# Shaping a nanobody interface against a bacterial RNA-binding protein

The target was an RNA-binding protein from Eubacteriales, or possibly one domain of it. The binding site spanned a set of strands, their neighbouring loops and a helical stretch near the C-terminus.

Target sequence: MKHEFYLKTDFIKLGQLLKAAGITDSGALAKEWIRQGSVTVGGQEETRPGRKIYPGDIIFVDGQEMEEIYVFKGTETEVFSEL

Starting nanobody (VHH): QVQLVESGGGLVQAGDSLRLSCAASGRTDYTYKMAWFRQAPGKEREFVAAIFLISGRIYYADSVRGRFTISKDNAKNTVNLRMNSLKSEDTAIYYCAAKALEPTPDNGRGIPTLYWGQGTQVTVSS

Residues are numbered sequentially along each chain, not by an antibody scheme. Every structure and outcome here reflects how a computational model saw the interface, and none was measured in a lab. Each design made one swap in the incumbent, the best binder so far, and was compared with it.

## The binder's face toward the target's C-terminal end

The first design, A50H in CDR2, ranked worse than the starting nanobody. The binder's Ala50 had rested against target Phe80, and with histidine there the complex could not be modelled with confidence. A bulkier, more polar side chain probably fitted poorly beside that aromatic ring.

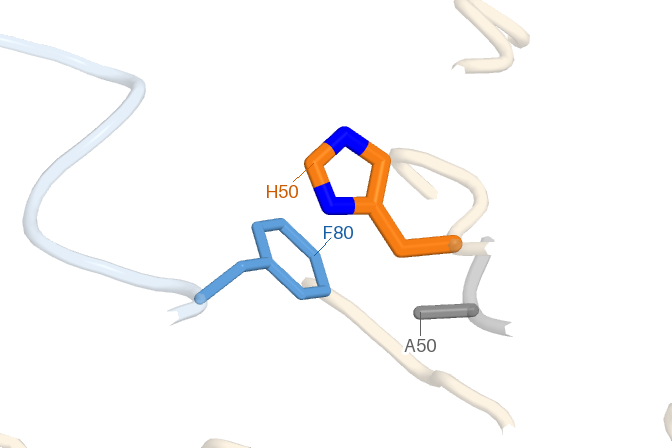
A50H beside target Phe80, with the old side chain in gray, the new one in orange and target residues in blue. Only one of the repeated predictions is pictured each time, with dashes for its possible hydrogen bonds; some don't hold up in repeat predictions, and the text doesn't count them.

L114F, in CDR3, was predicted to diminish binding. The binder's Leu114 had lain against Leu83, the target's last residue. Phenylalanine is also hydrophobic, but no reliable binding arrangement emerged, so its larger, flatter shape may have been the difficulty.

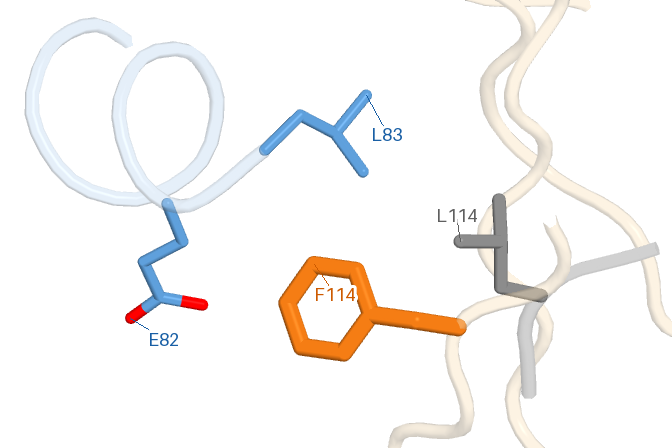
L114F near target Glu82 and Leu83.

## CDR3 and CDR1 along the strands

G110Y scored below the incumbent. Gly110 of CDR3 had made a backbone-to-backbone hydrogen bond with target Gly56, and the tyrosine left the binder's placement uncertain. Such a bond brings two chains close together, which plausibly left little room for a ring.

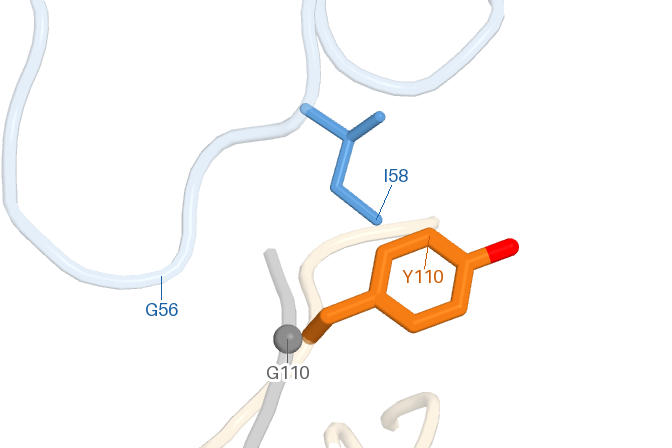
G110Y with target Gly56 and Ile58.

With Y32W in CDR1, the design came out behind in the prediction. The binder's Tyr32 had packed against target Phe72. Tryptophan kept the aromatic character but gave no trustworthy complex, perhaps because its double ring was too wide.

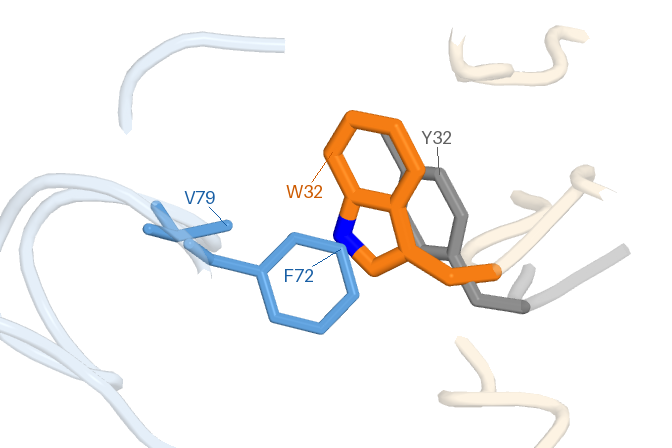
Y32W next to target Phe72 and Val79.

## CDR2 on the helix

F52P was predicted to bind more weakly. The binder's Phe52 had covered Val79 and Phe80 on the target helix, and the proline version found no convincing fit. Proline both removes the aromatic surface and constrains the backbone, and either could have been responsible.

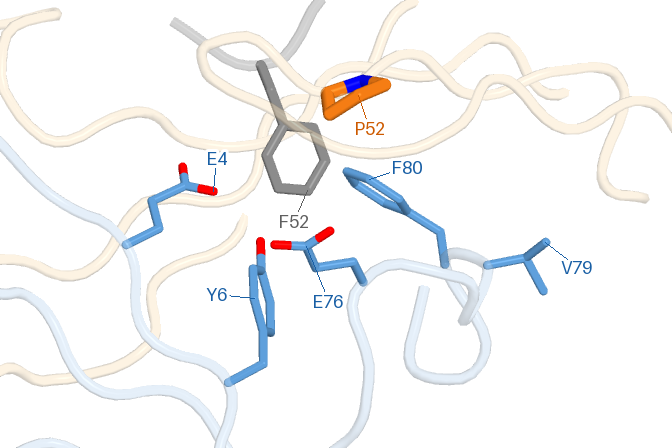
F52P among target Glu4, Tyr6, Glu76, Val79 and Phe80.

R57S was predicted to boost binding and became the incumbent. The binder's Arg57 had leaned on target Glu76 and formed a salt bridge with it, whereas serine offered a hydrogen bond. Elsewhere on the binder, Tyr59 gained a hydrogen bond to Glu76, Phe52 packed against that same glutamate, and Ile54 reached target His3. The shorter side chain seems to have let CDR2 settle closer, which may have been worth more than the salt bridge.

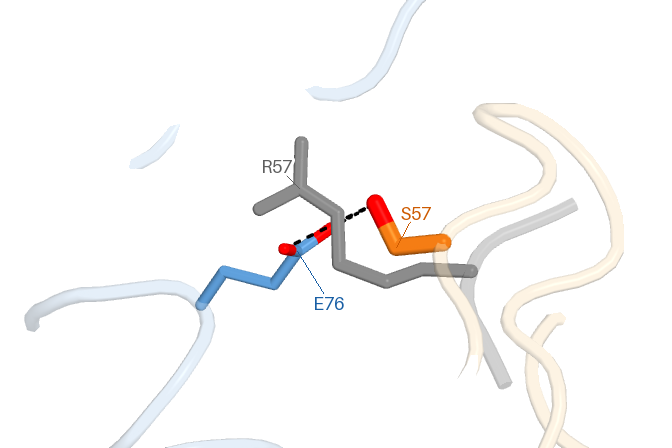
R57S facing target Glu76.

## CDR3 beside the target's loops and terminus

N107T left the ranking essentially unchanged, and the incumbent stayed. Asparagine and threonine at this CDR3 position both only grazed target Gly42, so trading one small polar group for another probably altered little.

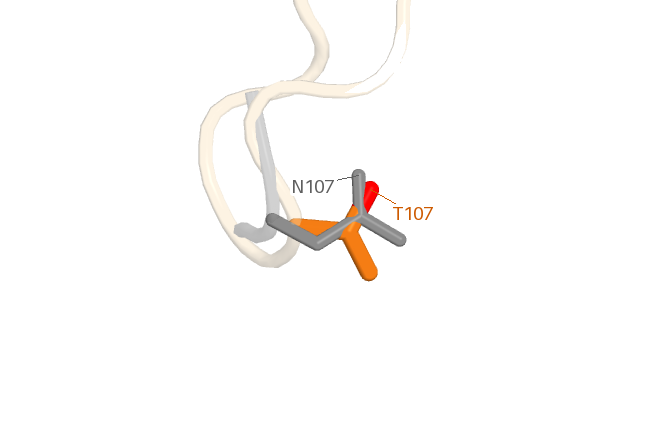
N107T, with no target residue close enough to be drawn.

K99S, near the start of CDR3, scored above the incumbent and was carried forward with R57S. In the incumbent, the binder's Lys99 had packed against target Leu83; serine instead hydrogen-bonded to that residue's backbone. The binder's Lys33 meanwhile lost a hydrogen bond to the backbone of target Val79. The contacts did not clearly explain the gain, though a compact, neutral group may have sat more comfortably beside the leucine.

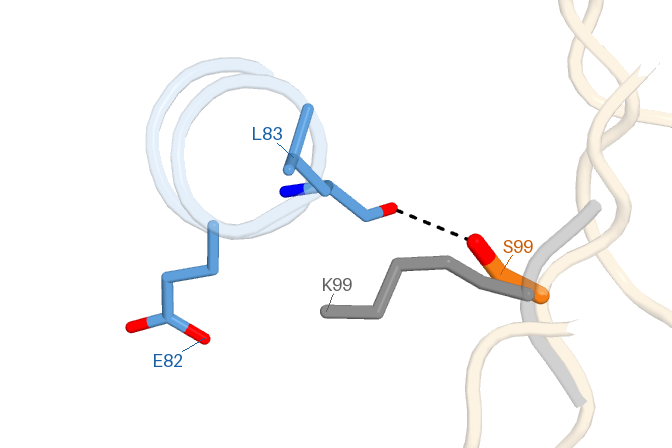
K99S near target Glu82 and Leu83.

G108S ranked far worse. Gly108 of CDR3 had only brushed target Gly42 and Ile58, yet with serine no dependable complex was predicted. Glycine can adopt backbone angles that other residues resist, so its value may have lain in shaping the loop.

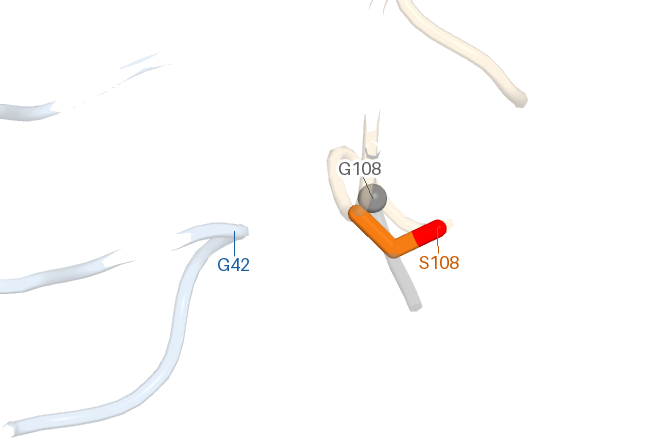
G108S beside target Gly42.

G108L also came out far behind in the prediction. Leucine could in principle have built on the glycine's faint contacts, but the binder again had no well-defined position. With both a small polar and a larger hydrophobic replacement failing, the spot appeared to need glycine's flexibility or its lack of a side chain.

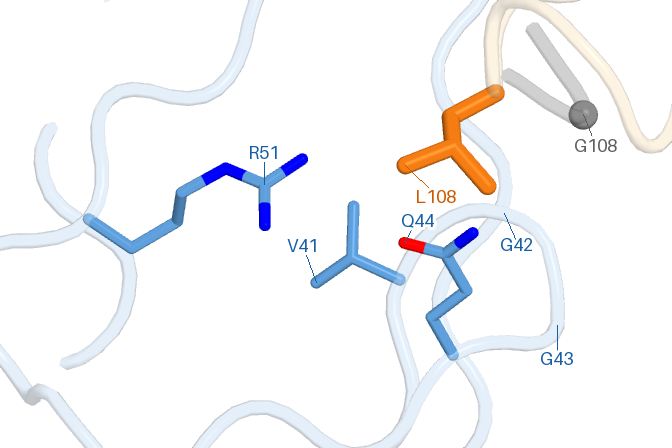
G108L laid onto the earlier design's pose, with target Val41, Gly42, Gly43, Gln44 and Arg51.

## CDR1 at the target's terminus

K33L was predicted to bind much more tightly, and it joined R57S + K99S in the incumbent. The binder's Lys33 had hydrogen-bonded to the backbone of target Phe80, while leucine packed against target Leu83. The binder's framework residue Phe47 also came onto Leu83, as its Leu114 lost touch. Replacing a charge with a hydrophobic group likely gave the terminal leucine a better pocket.

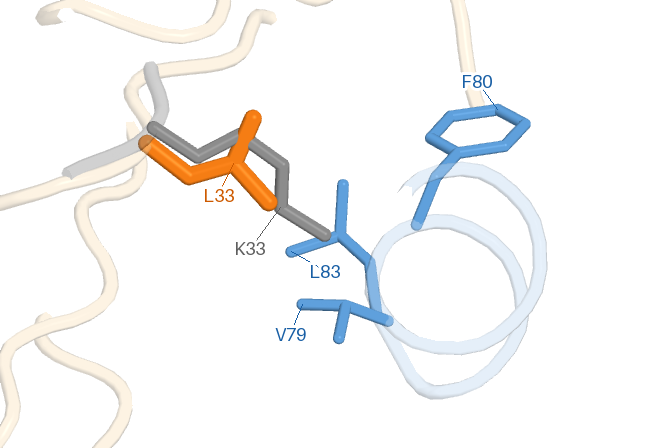
K33L with target Val79, Phe80 and Leu83.

## The glycines of CDR3

G108S, now made on this incumbent, scored far below it. This time a complex could be modelled, with the serine skimming target Gly42 and Asp57 where glycine had skimmed Gly42 and Ile58. The binder's neighbouring Arg109 lost its packing on target Tyr54 and moved away from target Arg51. That shift supported the idea that Gly108 helped position the loop.

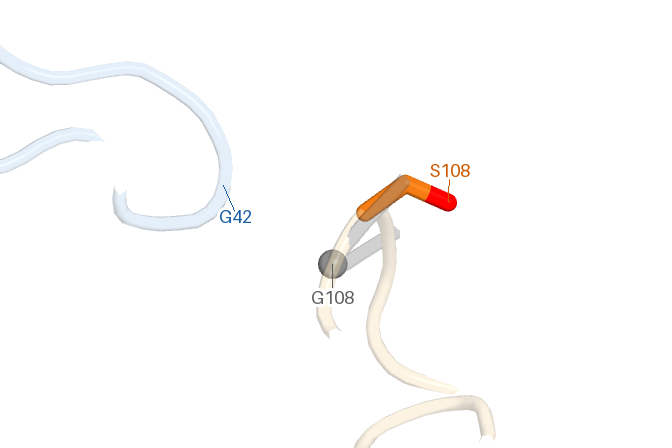
G108S next to target Gly42.

G110A was predicted to diminish binding sharply. Alanine kept the backbone hydrogen bond to target Gly56 and added packing on target Ile58, while the binder's Arg109 drew away from the like charge of target Arg51. These changes looked harmless, so the contacts did not account for the loss. Given the earlier tyrosine result, strain from any side chain here was one possibility.

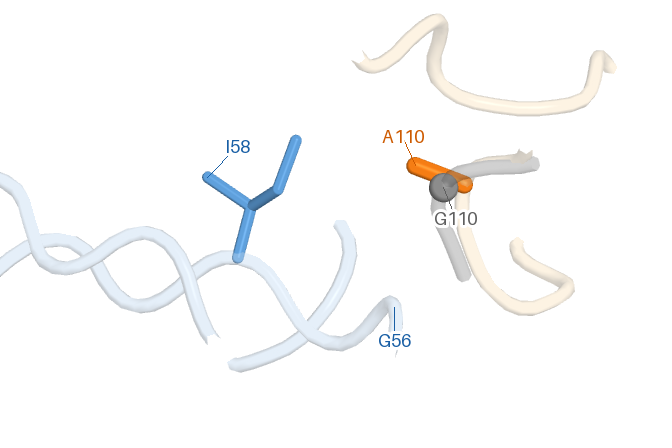
G110A beside target Gly56 and Ile58.

## The tip of CDR2

S57P ranked worse than the incumbent. The binder's Ser57 had hydrogen-bonded to target Glu76, but proline could only rest against it. The binder's Ser55 also switched its hydrogen bond from Glu76 to target Glu4. Of arginine, serine and proline, serine fared best, suggesting that this position suited a short hydrogen-bond donor.

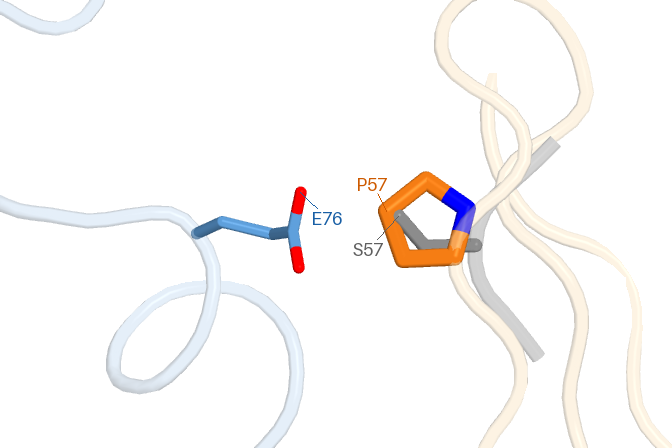
S57P facing target Glu76.

I54D was predicted to bind far more weakly. The binder's Ile54 had packed along target Lys2 and Glu4, and aspartate left the interface unresolved. Charged residues have nonpolar stems that an isoleucine can lie against. Aspartate would have given up that packing and may also have repelled Glu4.

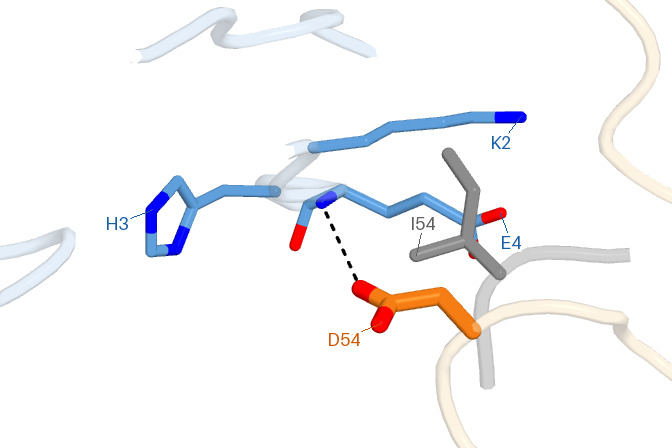
I54D near target Lys2, His3 and Glu4.

## CDR3 around target Gly56

With R109L, the design fell far behind in the prediction. The binder's Arg109 had stretched over target Tyr54, Gly56 and Asp57, making a salt bridge with the aspartate. Leucine retained only the Gly56 contact. The arginine's reach and charge apparently outweighed any cost of sitting near target Arg51.

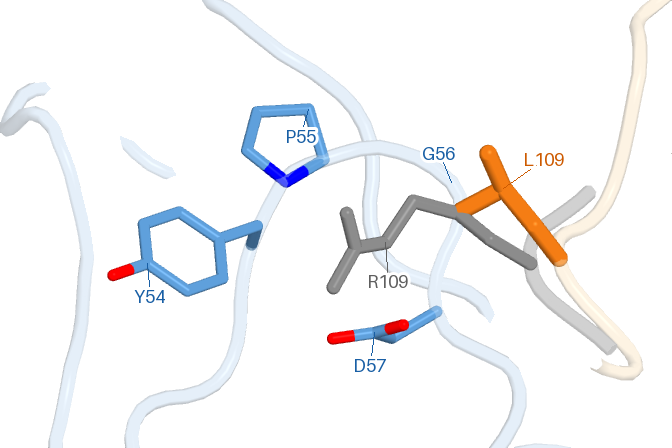
R109L with target Tyr54, Pro55, Gly56 and Asp57.

L101S scored below the incumbent. The binder's Leu101 had packed on target Gly56 and Phe72; serine hydrogen-bonded to the Gly56 backbone and touched Ile58 instead. CDR3 appeared to shift, with its Pro103 meeting target Gly42 and its Pro105 and Asn107 making backbone hydrogen bonds to target Gln44 and Arg51. However, the binder's Arg109 lost packing on Gly56 and Asp57, and its Asp29 lost a backbone hydrogen bond to target Lys2. The new contacts seemingly could not repay these losses and the uncovering of Phe72.

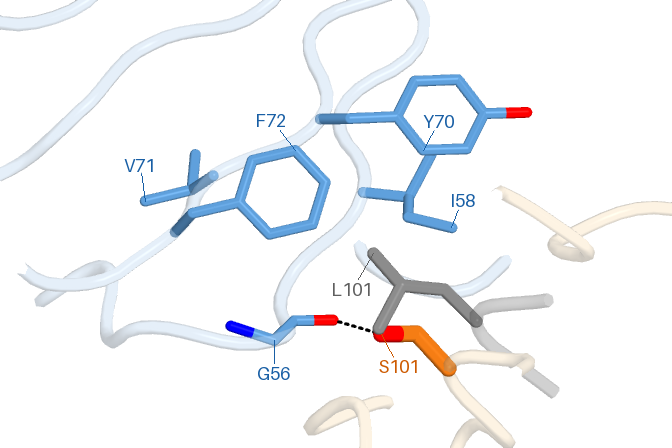
L101S among target Gly56, Ile58, Tyr70, Val71 and Phe72.

## CDR1 and CDR2 around the helix

L33S ranked far worse. The binder's Leu33 had nestled against target Leu83, and serine yielded no credible complex. Since leucine outdid both lysine and serine, its advantage probably came from hydrophobic bulk and not merely from removing a charge.

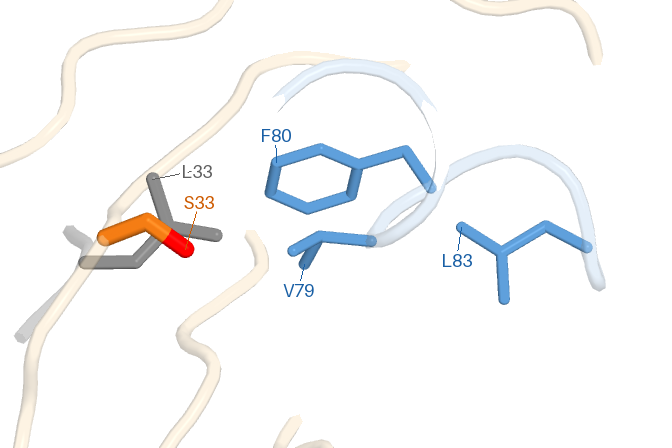
L33S near target Val79, Phe80 and Leu83.

S55L was predicted to weaken binding greatly. The binder's Ser55 had hydrogen-bonded to target Glu76, whereas leucine packed on target Glu4 and Tyr6. The added packing was likely a poor exchange for a polar partner to the glutamate.

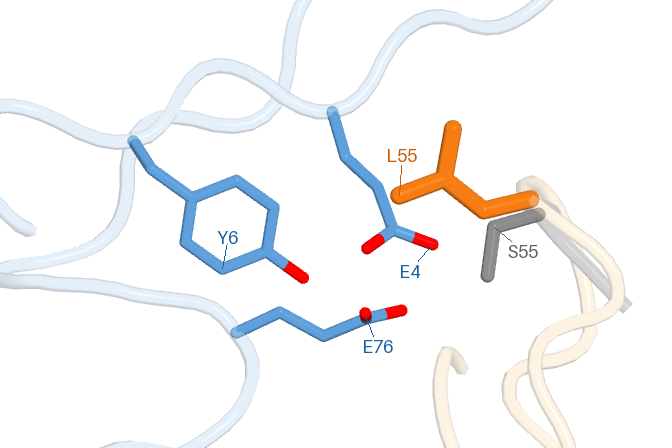
S55L with target Glu4, Tyr6 and Glu76.

## The whole interface

The best design overall was K33L + R57S + K99S. It ranked far better than the starting nanobody, and its interface was predicted with confidence.

Final sequence: QVQLVESGGGLVQAGDSLRLSCAASGRTDYTYLMAWFRQAPGKEREFVAAIFLISGSIYYADSVRGRFTISKDNAKNTVNLRMNSLKSEDTAIYYCAASALEPTPDNGRGIPTLYWGQGTQVTVSS

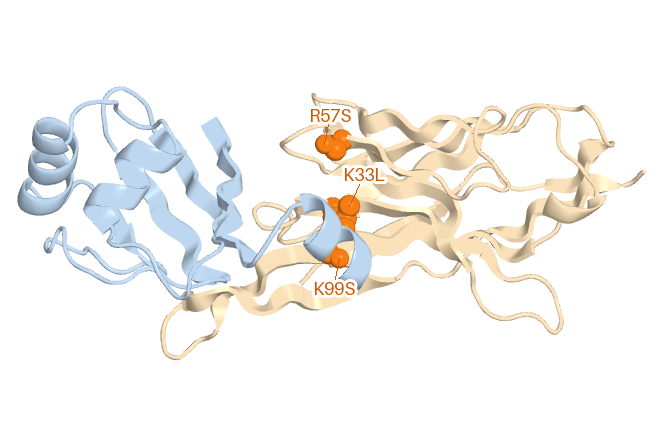
The final complex, with the target in pale blue, the binder in pale orange and the side chains that differ from the start as orange spheres.

The predictions favored a snug hydrophobic surface against the target's Val79, Phe80 and Leu83, supplied by the binder's Leu33, Phe37, Phe47, Ala50 and Phe52. Serine was preferred to lysine at binder position 99, although it made no clear contact in the final model. Target Glu76 was best met by neutral hydroxyl groups, from the binder's Ser55, Ser57 and Tyr59.

Along the strands, the models favored the binder's Tyr32 and Leu101 against target Phe72, and its nonpolar Ile54 against target Lys2 and Glu4. In CDR3 they favored a long, positive Arg109 reaching target Tyr54 and Asp57, flanked by Gly108 and by Gly110, whose backbone bonded to target Gly56.

The predictions argued against side chains at either glycine, larger rings at binder positions 32, 50 and 114, and proline at 52 or 57. They also disfavored small polar or acidic replacements for the hydrophobic residues at 33, 54 and 101, and leucine in place of Ser55 or Arg109.